# Nanobody variants against the toxin RelE2

The site studied here on RelE2, a toxin from Caulobacterales, posed a mixed chemical problem. Its strands presented charged arginines alongside aliphatic and aromatic side chains, bordered by polar loops and a helix bearing a tryptophan. A binder had to cover the nonpolar surface while compensating any polar groups that it took out of water.

The binder was a nanobody (VHH), and each variant was compared with the working design, the highest-ranked sequence up to that point. All structures and outcomes here reflect a prediction model's reading of the interface, and none was measured in a laboratory.

Target sequence: MAQVVWTWRALADLTAIRDYIGQFSPLAAQRMALRLKTAADSLAEYPERGRLATATLRELVVVPPYVIRYYVADGLVHIVRIRHAARL

Starting nanobody: EVQVVESGGGLVQPGGSLRLSCAASGFTSSSWDNSMAWYRQAPGNQHERVAIIYFNGRTSYPDSVKGRFTISRDNAKNTGYLQMNSLKSEDTAVYYCARTVLDDDVDELEMYWGQGTQVTVSS

A model of the two together, with the target as the first chain:
């Protein structure tokens, strides 16, 4: 089982998403943040199931409208970005 | 552009120690310093990674240097170090620092290399 680590940039993305949604619904923001974190952390079991999104990063697309971008190295899954798919 | 400069190489006897330094500059607002690694290359060989440290402090070493080499970083100075102890003749190589940087405009990891510093372990 791989270990999942979050970069500072990815944590900043998650915070920005939570803050944005929270302006409209604090409960929806909390639920979305949990869904994103849970989806990213689930990569511990099957790290390479995400497709290649750029030359160096894979993406997991199971929490629309967001994509979770990551790479695998040294037994670790590195979560590096969370992007809105329509803004890619 | 990110620039990487190594220093601290030299001649040392077997069993000795050296500390290499890796200074980086030129980060932009879209650049996120992801990891620092040390590679070495002896004549006729391919590059071998001998240490890596990630942004969160996690490290990895190959068996050939584990227990003898320690990588660290000083975030305040954008500088990292490789402490090499119990040096052996097979550690003789040019040592290169590489910085892996996330460019968050294009979601790419980019690798920047220094020019290398020679380490020679000889009696």
């Amino acid at each position: 089982m791989a270990q999942v680590v979050w970069t500072w940039r990815a944590l900043a993305d998650l915070t920005a998403i939570r803050d944005y949604i929270g302006q409209f619904s604090p409960l929806a923001a909390q639920r979305m943040a949990l869904r994103l974190k849970t989806a990213a952390d689930s990569l511990a079991e099957y790290p390479e199931r995400g497709r290649l999104a750029t030359a160096t990063l894979r993406e997991l697309v199971v929490v629309p409208p967001y994509v979770i971008r990551y790479y695998v190295a040294d037994g670790l899954v590195h979560i590096v970005r969370i992007r809105h798919a329509a803004r890619l | 552009e990110v620039q990487v400069v190594e220093s601290g190489g030299g001649l040392v006897q077997p069993g000795g120690s050296l500390r290499l330094s890796c200074a980086a500059s030129g980060f932009t607002s879209s650049s996120w310093d992801n990891s620092m690694a040390w590679y070495r290359q002896a004549p006729g060989n391919q590059h071998e990674r001998v240490a890596i440290i990630y942004f969160n402090g996690r490290t990895s070493y190959p068996d050939s240097v584990k227990g003898r080499f320690t990588i660290s970083r000083d975030n305040a100075k954008n500088t990292g170090y490789l402490q090499m102890n119990s040096l052996k003749s097979e550690d003789t190589a040019v040592y290169y620092c590489a910085r892996t940087v996330l460019d968050d405009d294009v979601d790419e990891l980019e690798m920047y290399w220094g020019q290398g510093t020679q380490v020679t372990v000889s009696s």

Residues are numbered sequentially along each chain, without an antibody numbering scheme, and every mutation is in the nanobody.

## Glu108Leu

Glu108, in CDR3, hydrogen-bonded to Thr54 and Thr56 of a target loop and to the backbone of Ala55 and Thr56, while resting against Ala55. With leucine in its place, the variant ranked far lower than the starting design.

No reliable pose emerged. Leucine has no side-chain oxygen to accept hydrogen bonds, so the loop's polar groups probably lost their partner.

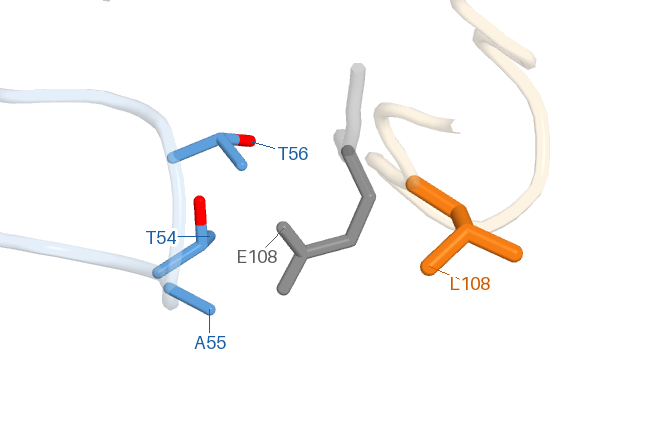
Glu108Leu laid onto the earlier design's pose, with the old side chain in gray, the new one in orange and target residues Thr54, Ala55 and Thr56 in blue. Only one of the repeated predictions is pictured each time, with dashes for its possible hydrogen bonds; the text goes by what most predictions agree on, which may be fewer bonds.

## Tyr54His

Histidine replaced Tyr54 of CDR2, which hydrogen-bonded to the target's Asp74 and lay against Asp74, Leu76 and His78. The mutation was predicted to be tolerated, ranking about level with the working design, which kept its tyrosine.

His54 made the same contacts, suggesting that either polar ring could serve here. Elsewhere, binder Asp104 gained a salt bridge to target Arg81 and binder Glu108 settled against Thr54, while binder Trp32 lost touch with Arg9 and binder Asn34 with Tyr71.

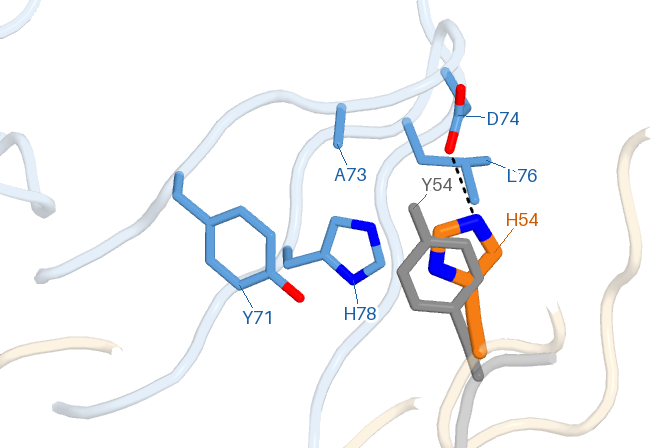
Tyr54His with target residues Asp74, Leu76 and His78.

## Asp107Trp

Asp107 of CDR3 formed salt bridges with the target's Arg69, Arg81 and Arg83, and its backbone hydrogen-bonded to Thr54. Changing it to tryptophan was predicted to diminish binding severely.

The variant could not be placed on the target with confidence. A bulky, neutral indole was presumably a poor substitute for a compact negative charge among these arginines.

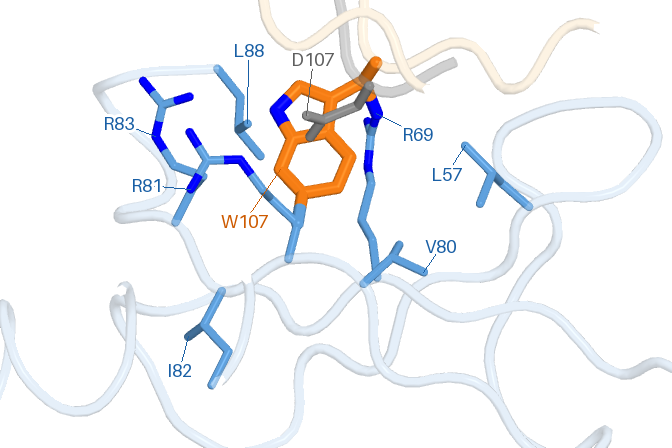
Asp107Trp with target residues including Arg69, Arg81 and Arg83.

## Asp104Glu

This mutation lengthened another CDR3 aspartate by a methylene group. Asp104 made a salt bridge to Arg9 on the target helix, and it met the target's Arg81 through packing and a backbone hydrogen bond. The variant ranked far below the working design.

Its pose was too uncertain to interpret. Since the charge was preserved, the result suggested that the reach of the carboxylate, or the loop shape that aspartate supported, mattered.

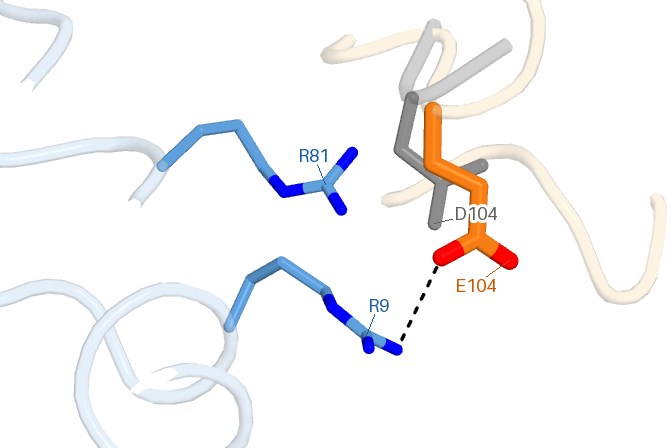
Asp104Glu beside target residues Arg9 and Arg81.

## Asp104Ile

The same aspartate, partner to the target's Arg9 and Arg81, was exchanged for the branched, nonpolar isoleucine. This was predicted to be highly damaging.

No dependable contacts could be assigned, but isoleucine cannot form a salt bridge. Taken with the glutamate variant, the result implied a preference for a side chain that was both short and acidic.

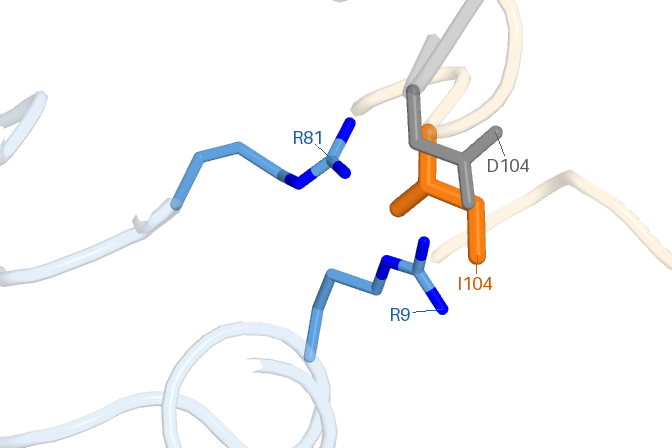
Asp104Ile laid onto the earlier design's pose, with target residues Arg9 and Arg81.

## Trp32Asp

In CDR1, Trp32 leaned on Trp8 and Arg9 of the target helix. Aspartate at this position ranked lower than the working design.

The model did not settle on a binding geometry. An acid could in principle pair with Arg9, but any such attraction apparently failed to repay the loss of the broad indole surface.

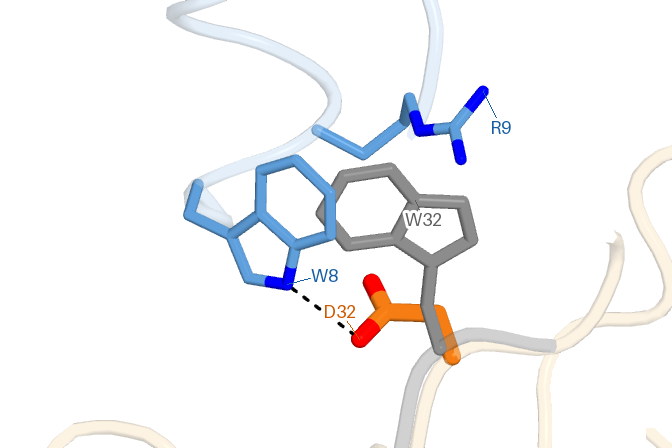
Trp32Asp next to target residues Trp8 and Arg9.

## Leu102Thr

Threonine replaced Leu102, a CDR3 residue nestled against the target's Arg9, Val80 and Arg81. Predicted binding fell sharply.

The complex was modelled without confidence. Leucine can cover both a valine and the hydrocarbon stems of arginines, and the shorter, more polar threonine probably left that surface poorly filled.

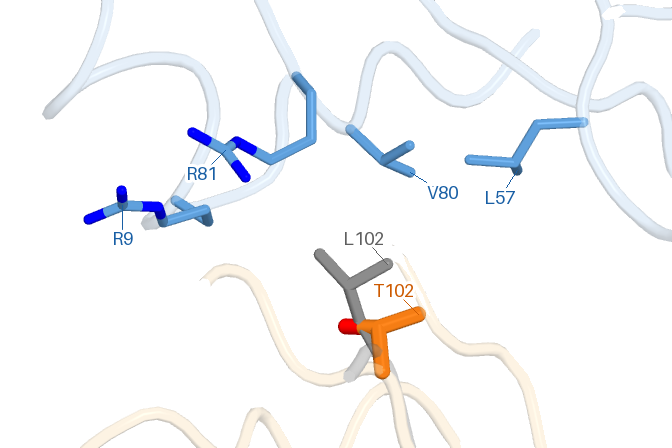
Leu102Thr laid onto the earlier design's pose, with target residues Arg9, Leu57, Val80 and Arg81.

## Trp32Glu

The binder's Trp32, which covered target residues Trp8 and Arg9, was next changed to glutamate. The variant ranked far lower.

It yielded no trustworthy pose. Both acids had now fared worse than tryptophan, consistent with a preference for aromatic packing on this helix. The contacts did not explain why glutamate cost more than aspartate.

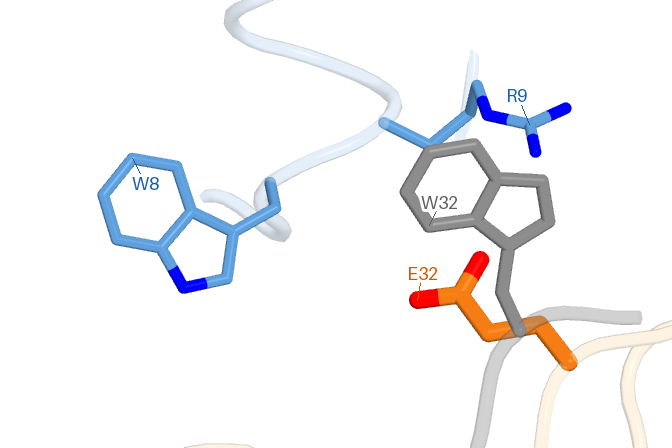
Trp32Glu next to target residues Trp8 and Arg9.

## Asp107Asn

Asparagine kept the approximate shape of the binder's Asp107 while removing the charge that paired with the target's Arg69, Arg81 and Arg83. The mutation was predicted to diminish binding greatly.

Although the resulting arrangement was uncertain, this comparison was cleaner than the tryptophan one. With size nearly constant, the missing negative charge was the likeliest cause.

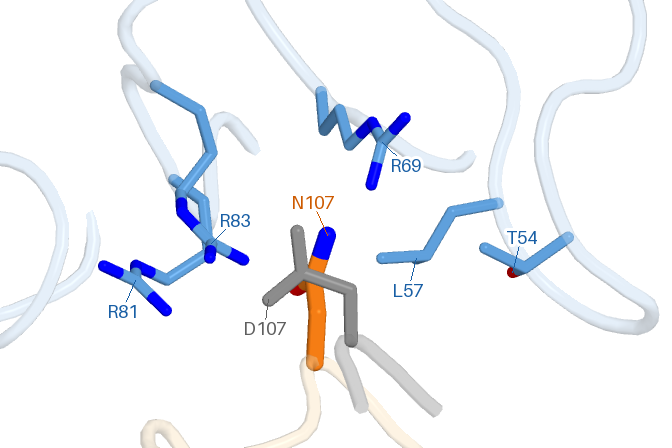
Asp107Asn laid onto the earlier design's pose, with target residues Thr54, Arg69, Arg81 and Arg83.

## Asn34Tyr

Asn34 of CDR1 touched the target's Tyr71 and hydrogen-bonded to it. Putting tyrosine there sent the variant far down the ranking.

No convincing bound structure was obtained. The large, rigid ring may have been too much for the space beside Tyr71, although this variant alone could not separate crowding from the loss of asparagine's hydrogen bond.

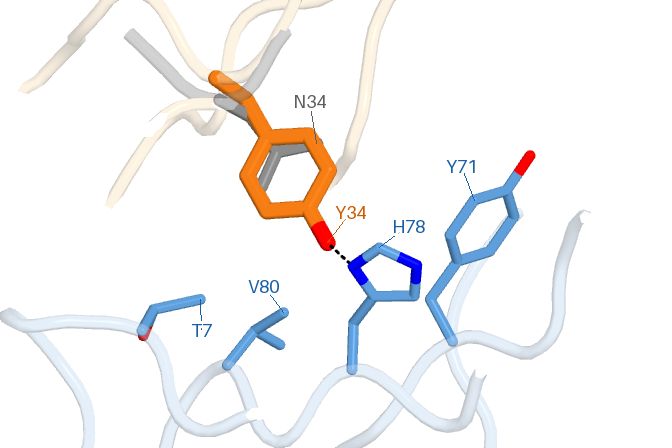
Asn34Tyr with target residues Thr7, Tyr71, His78 and Val80.

## Phe55Arg

Arginine was substituted for Phe55 of CDR2, whose ring sat against the target's Thr7 and Trp8. The change was predicted to be severely damaging, and the starting sequence remained the working design.

The new side chain's contacts could not be read reliably. Losing the aromatic ring was a plausible cause, perhaps compounded by bringing a positive charge to an arginine-rich site.

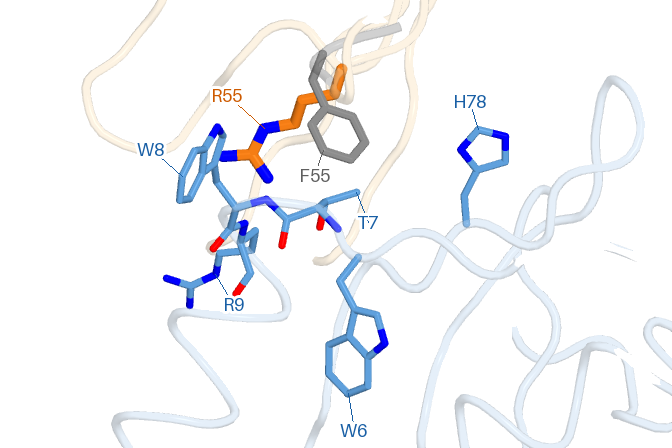
Phe55Arg laid onto the earlier design's pose, with target residues Trp6, Thr7, Trp8, Arg9 and His78.

## Arg58Tyr

Arg58, also in CDR2, hydrogen-bonded to the target's Gln3 and stretched across Val5 and Leu76. The tyrosine variant ranked higher and became the working design.

Tyr58 retained only the packing with Leu76, so the contacts alone did not account for the gain. A neutral ring may have suited this nonpolar patch better than a flexible cation, which is costly to strip of water.

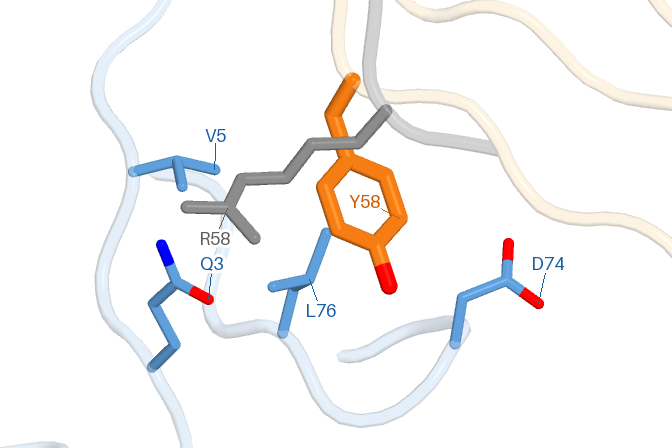
Arg58Tyr with target residues Gln3, Val5, Asp74 and Leu76.

## Asn34Leu

In the design carrying Tyr58, the binder's Asn34 still hydrogen-bonded to the target's Tyr71. Replacing it with leucine was predicted to boost binding, and the mutation was carried forward.

Leu34 gave up the hydrogen bond and packed against Thr7 and Tyr71. Elsewhere, binder Phe55 gained contact with target Val5 and binder Asp104 added packing with Arg9, while binder Asp107 drew away from Leu57. The hydrogen bond thus appeared dispensable: a modest nonpolar side chain seemed to fit where tyrosine had probably been too large.

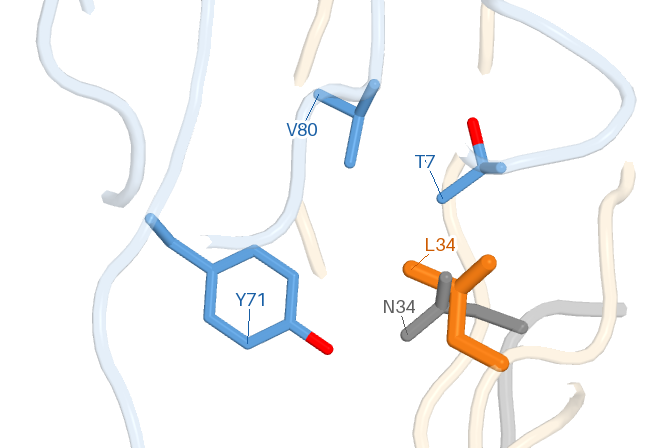
Asn34Leu with target residues Thr7, Tyr71 and Val80.

## Phe55Tyr

This mutation added a hydroxyl to the binder's Phe55, which by now lay along the target's Val5, Trp6, Thr7 and Trp8. It was predicted to be advantageous and joined Tyr58 and Leu34 in the working design.

Tyr55 stayed against Trp6 and Thr7, left Val5 and Trp8, and reached the target's His78 with both packing and a hydrogen bond. Unlike arginine, tyrosine preserved the ring while adding an uncharged polar group, which likely explained their opposite outcomes.

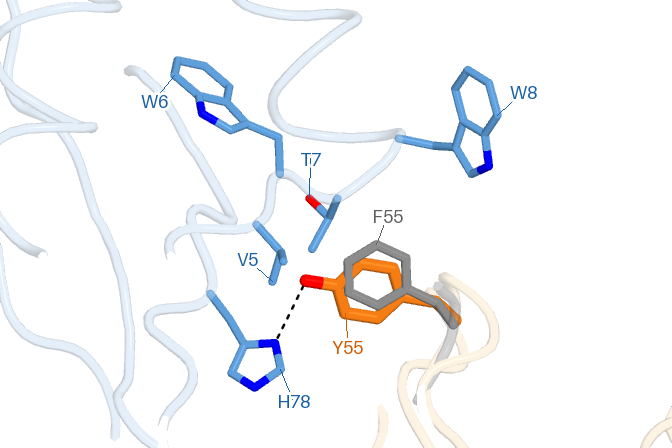
Phe55Tyr with target residues Val5, Trp6, Thr7, Trp8 and His78.

## Leu102Ser

Serine took the place of the binder's Leu102, still in contact with the target's Arg9, Val80 and Arg81. Against the updated working design, this variant ranked far lower.

Its placement on the target was unresolved. As with threonine, a small hydroxyl-bearing side chain presumably lacked the nonpolar bulk to cover this patch.

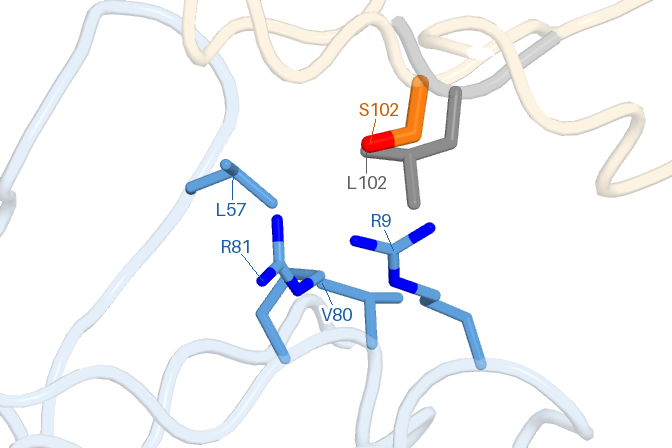
Leu102Ser with target residues Arg9, Leu57, Val80 and Arg81.

## Asp107Glu

Glutamate extended the reach of the binder's Asp107, which was salt-bridged to the target's Arg69, Arg81 and Arg83 and held Thr54 through its backbone. A large loss of binding was predicted, and aspartate was retained.

Glu107 kept the bond to Thr54 and the bridges to Arg69 and Arg83, but lost the bridge to Arg81. Binder Asp104 formed a salt bridge with that arginine instead, giving up its packing and backbone hydrogen bond there, and binder Leu102 lost contact with target Arg9. The extra methylene seemed to disturb the fit of neighbouring CDR3 residues, implying that length mattered here as well as charge.

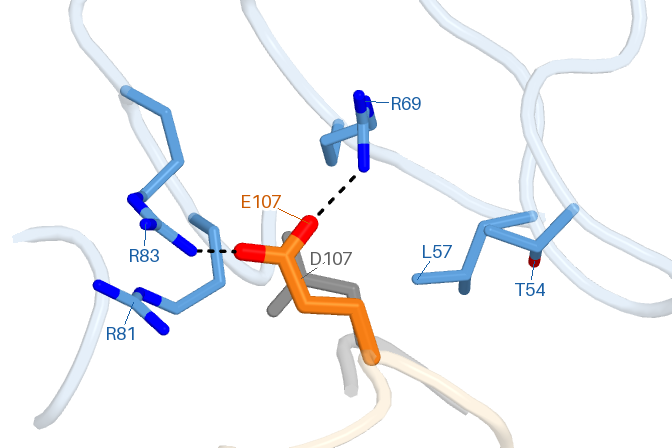
Asp107Glu with target residues Thr54, Arg69, Arg81 and Arg83.

## The design with Asn34Leu, Phe55Tyr and Arg58Tyr

The best design overall combined Asn34Leu, Phe55Tyr and Arg58Tyr. It ranked far higher than the start, and its interface was predicted with confidence.

Final nanobody: EVQVVESGGGLVQPGGSLRLSCAASGFTSSSWDLSMAWYRQAPGNQHERVAIIYYNGYTSYPDSVKGRFTISRDNAKNTGYLQMNSLKSEDTAVYYCARTVLDDDVDELEMYWGQGTQVTVSS

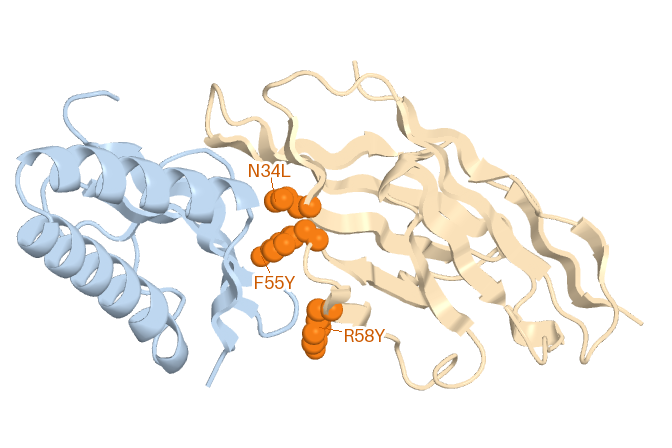
The whole final complex, with the target in pale blue, the binder in pale orange and the side chains that differ from the start as orange spheres.

## What the predictions favored

In CDR3, the predictions favored precisely placed acids: aspartate at 107 for the target's Arg69, Arg81 and Arg83, aspartate at 104 for Arg9, and glutamate at 108 for the loop from Thr54 to Thr56. Leucine at 102 supplied nonpolar cover around target Val80. Binder Leu109 lay against target Thr56, Leu57 and Tyr71, and framework Arg49 paired with target Asp74, but neither was varied.

In CDR1 and CDR2, uncharged side chains with good packing surfaces were preferred. These were tryptophan at 32 against the target helix, leucine at 34 beside Tyr71, tyrosine or histidine at 54 by Asp74, tyrosine at 55 reaching His78, and tyrosine at 58 over Leu76.

The predictions argued against lengthening or neutralizing either CDR3 aspartate at 104 and 107, and against leucine at 108, small polar residues at 102, acids at 32, tyrosine's bulk at 34 and arginine at 55. Although the site was rich in arginine, acids were favored only where their position and length matched the target's groups.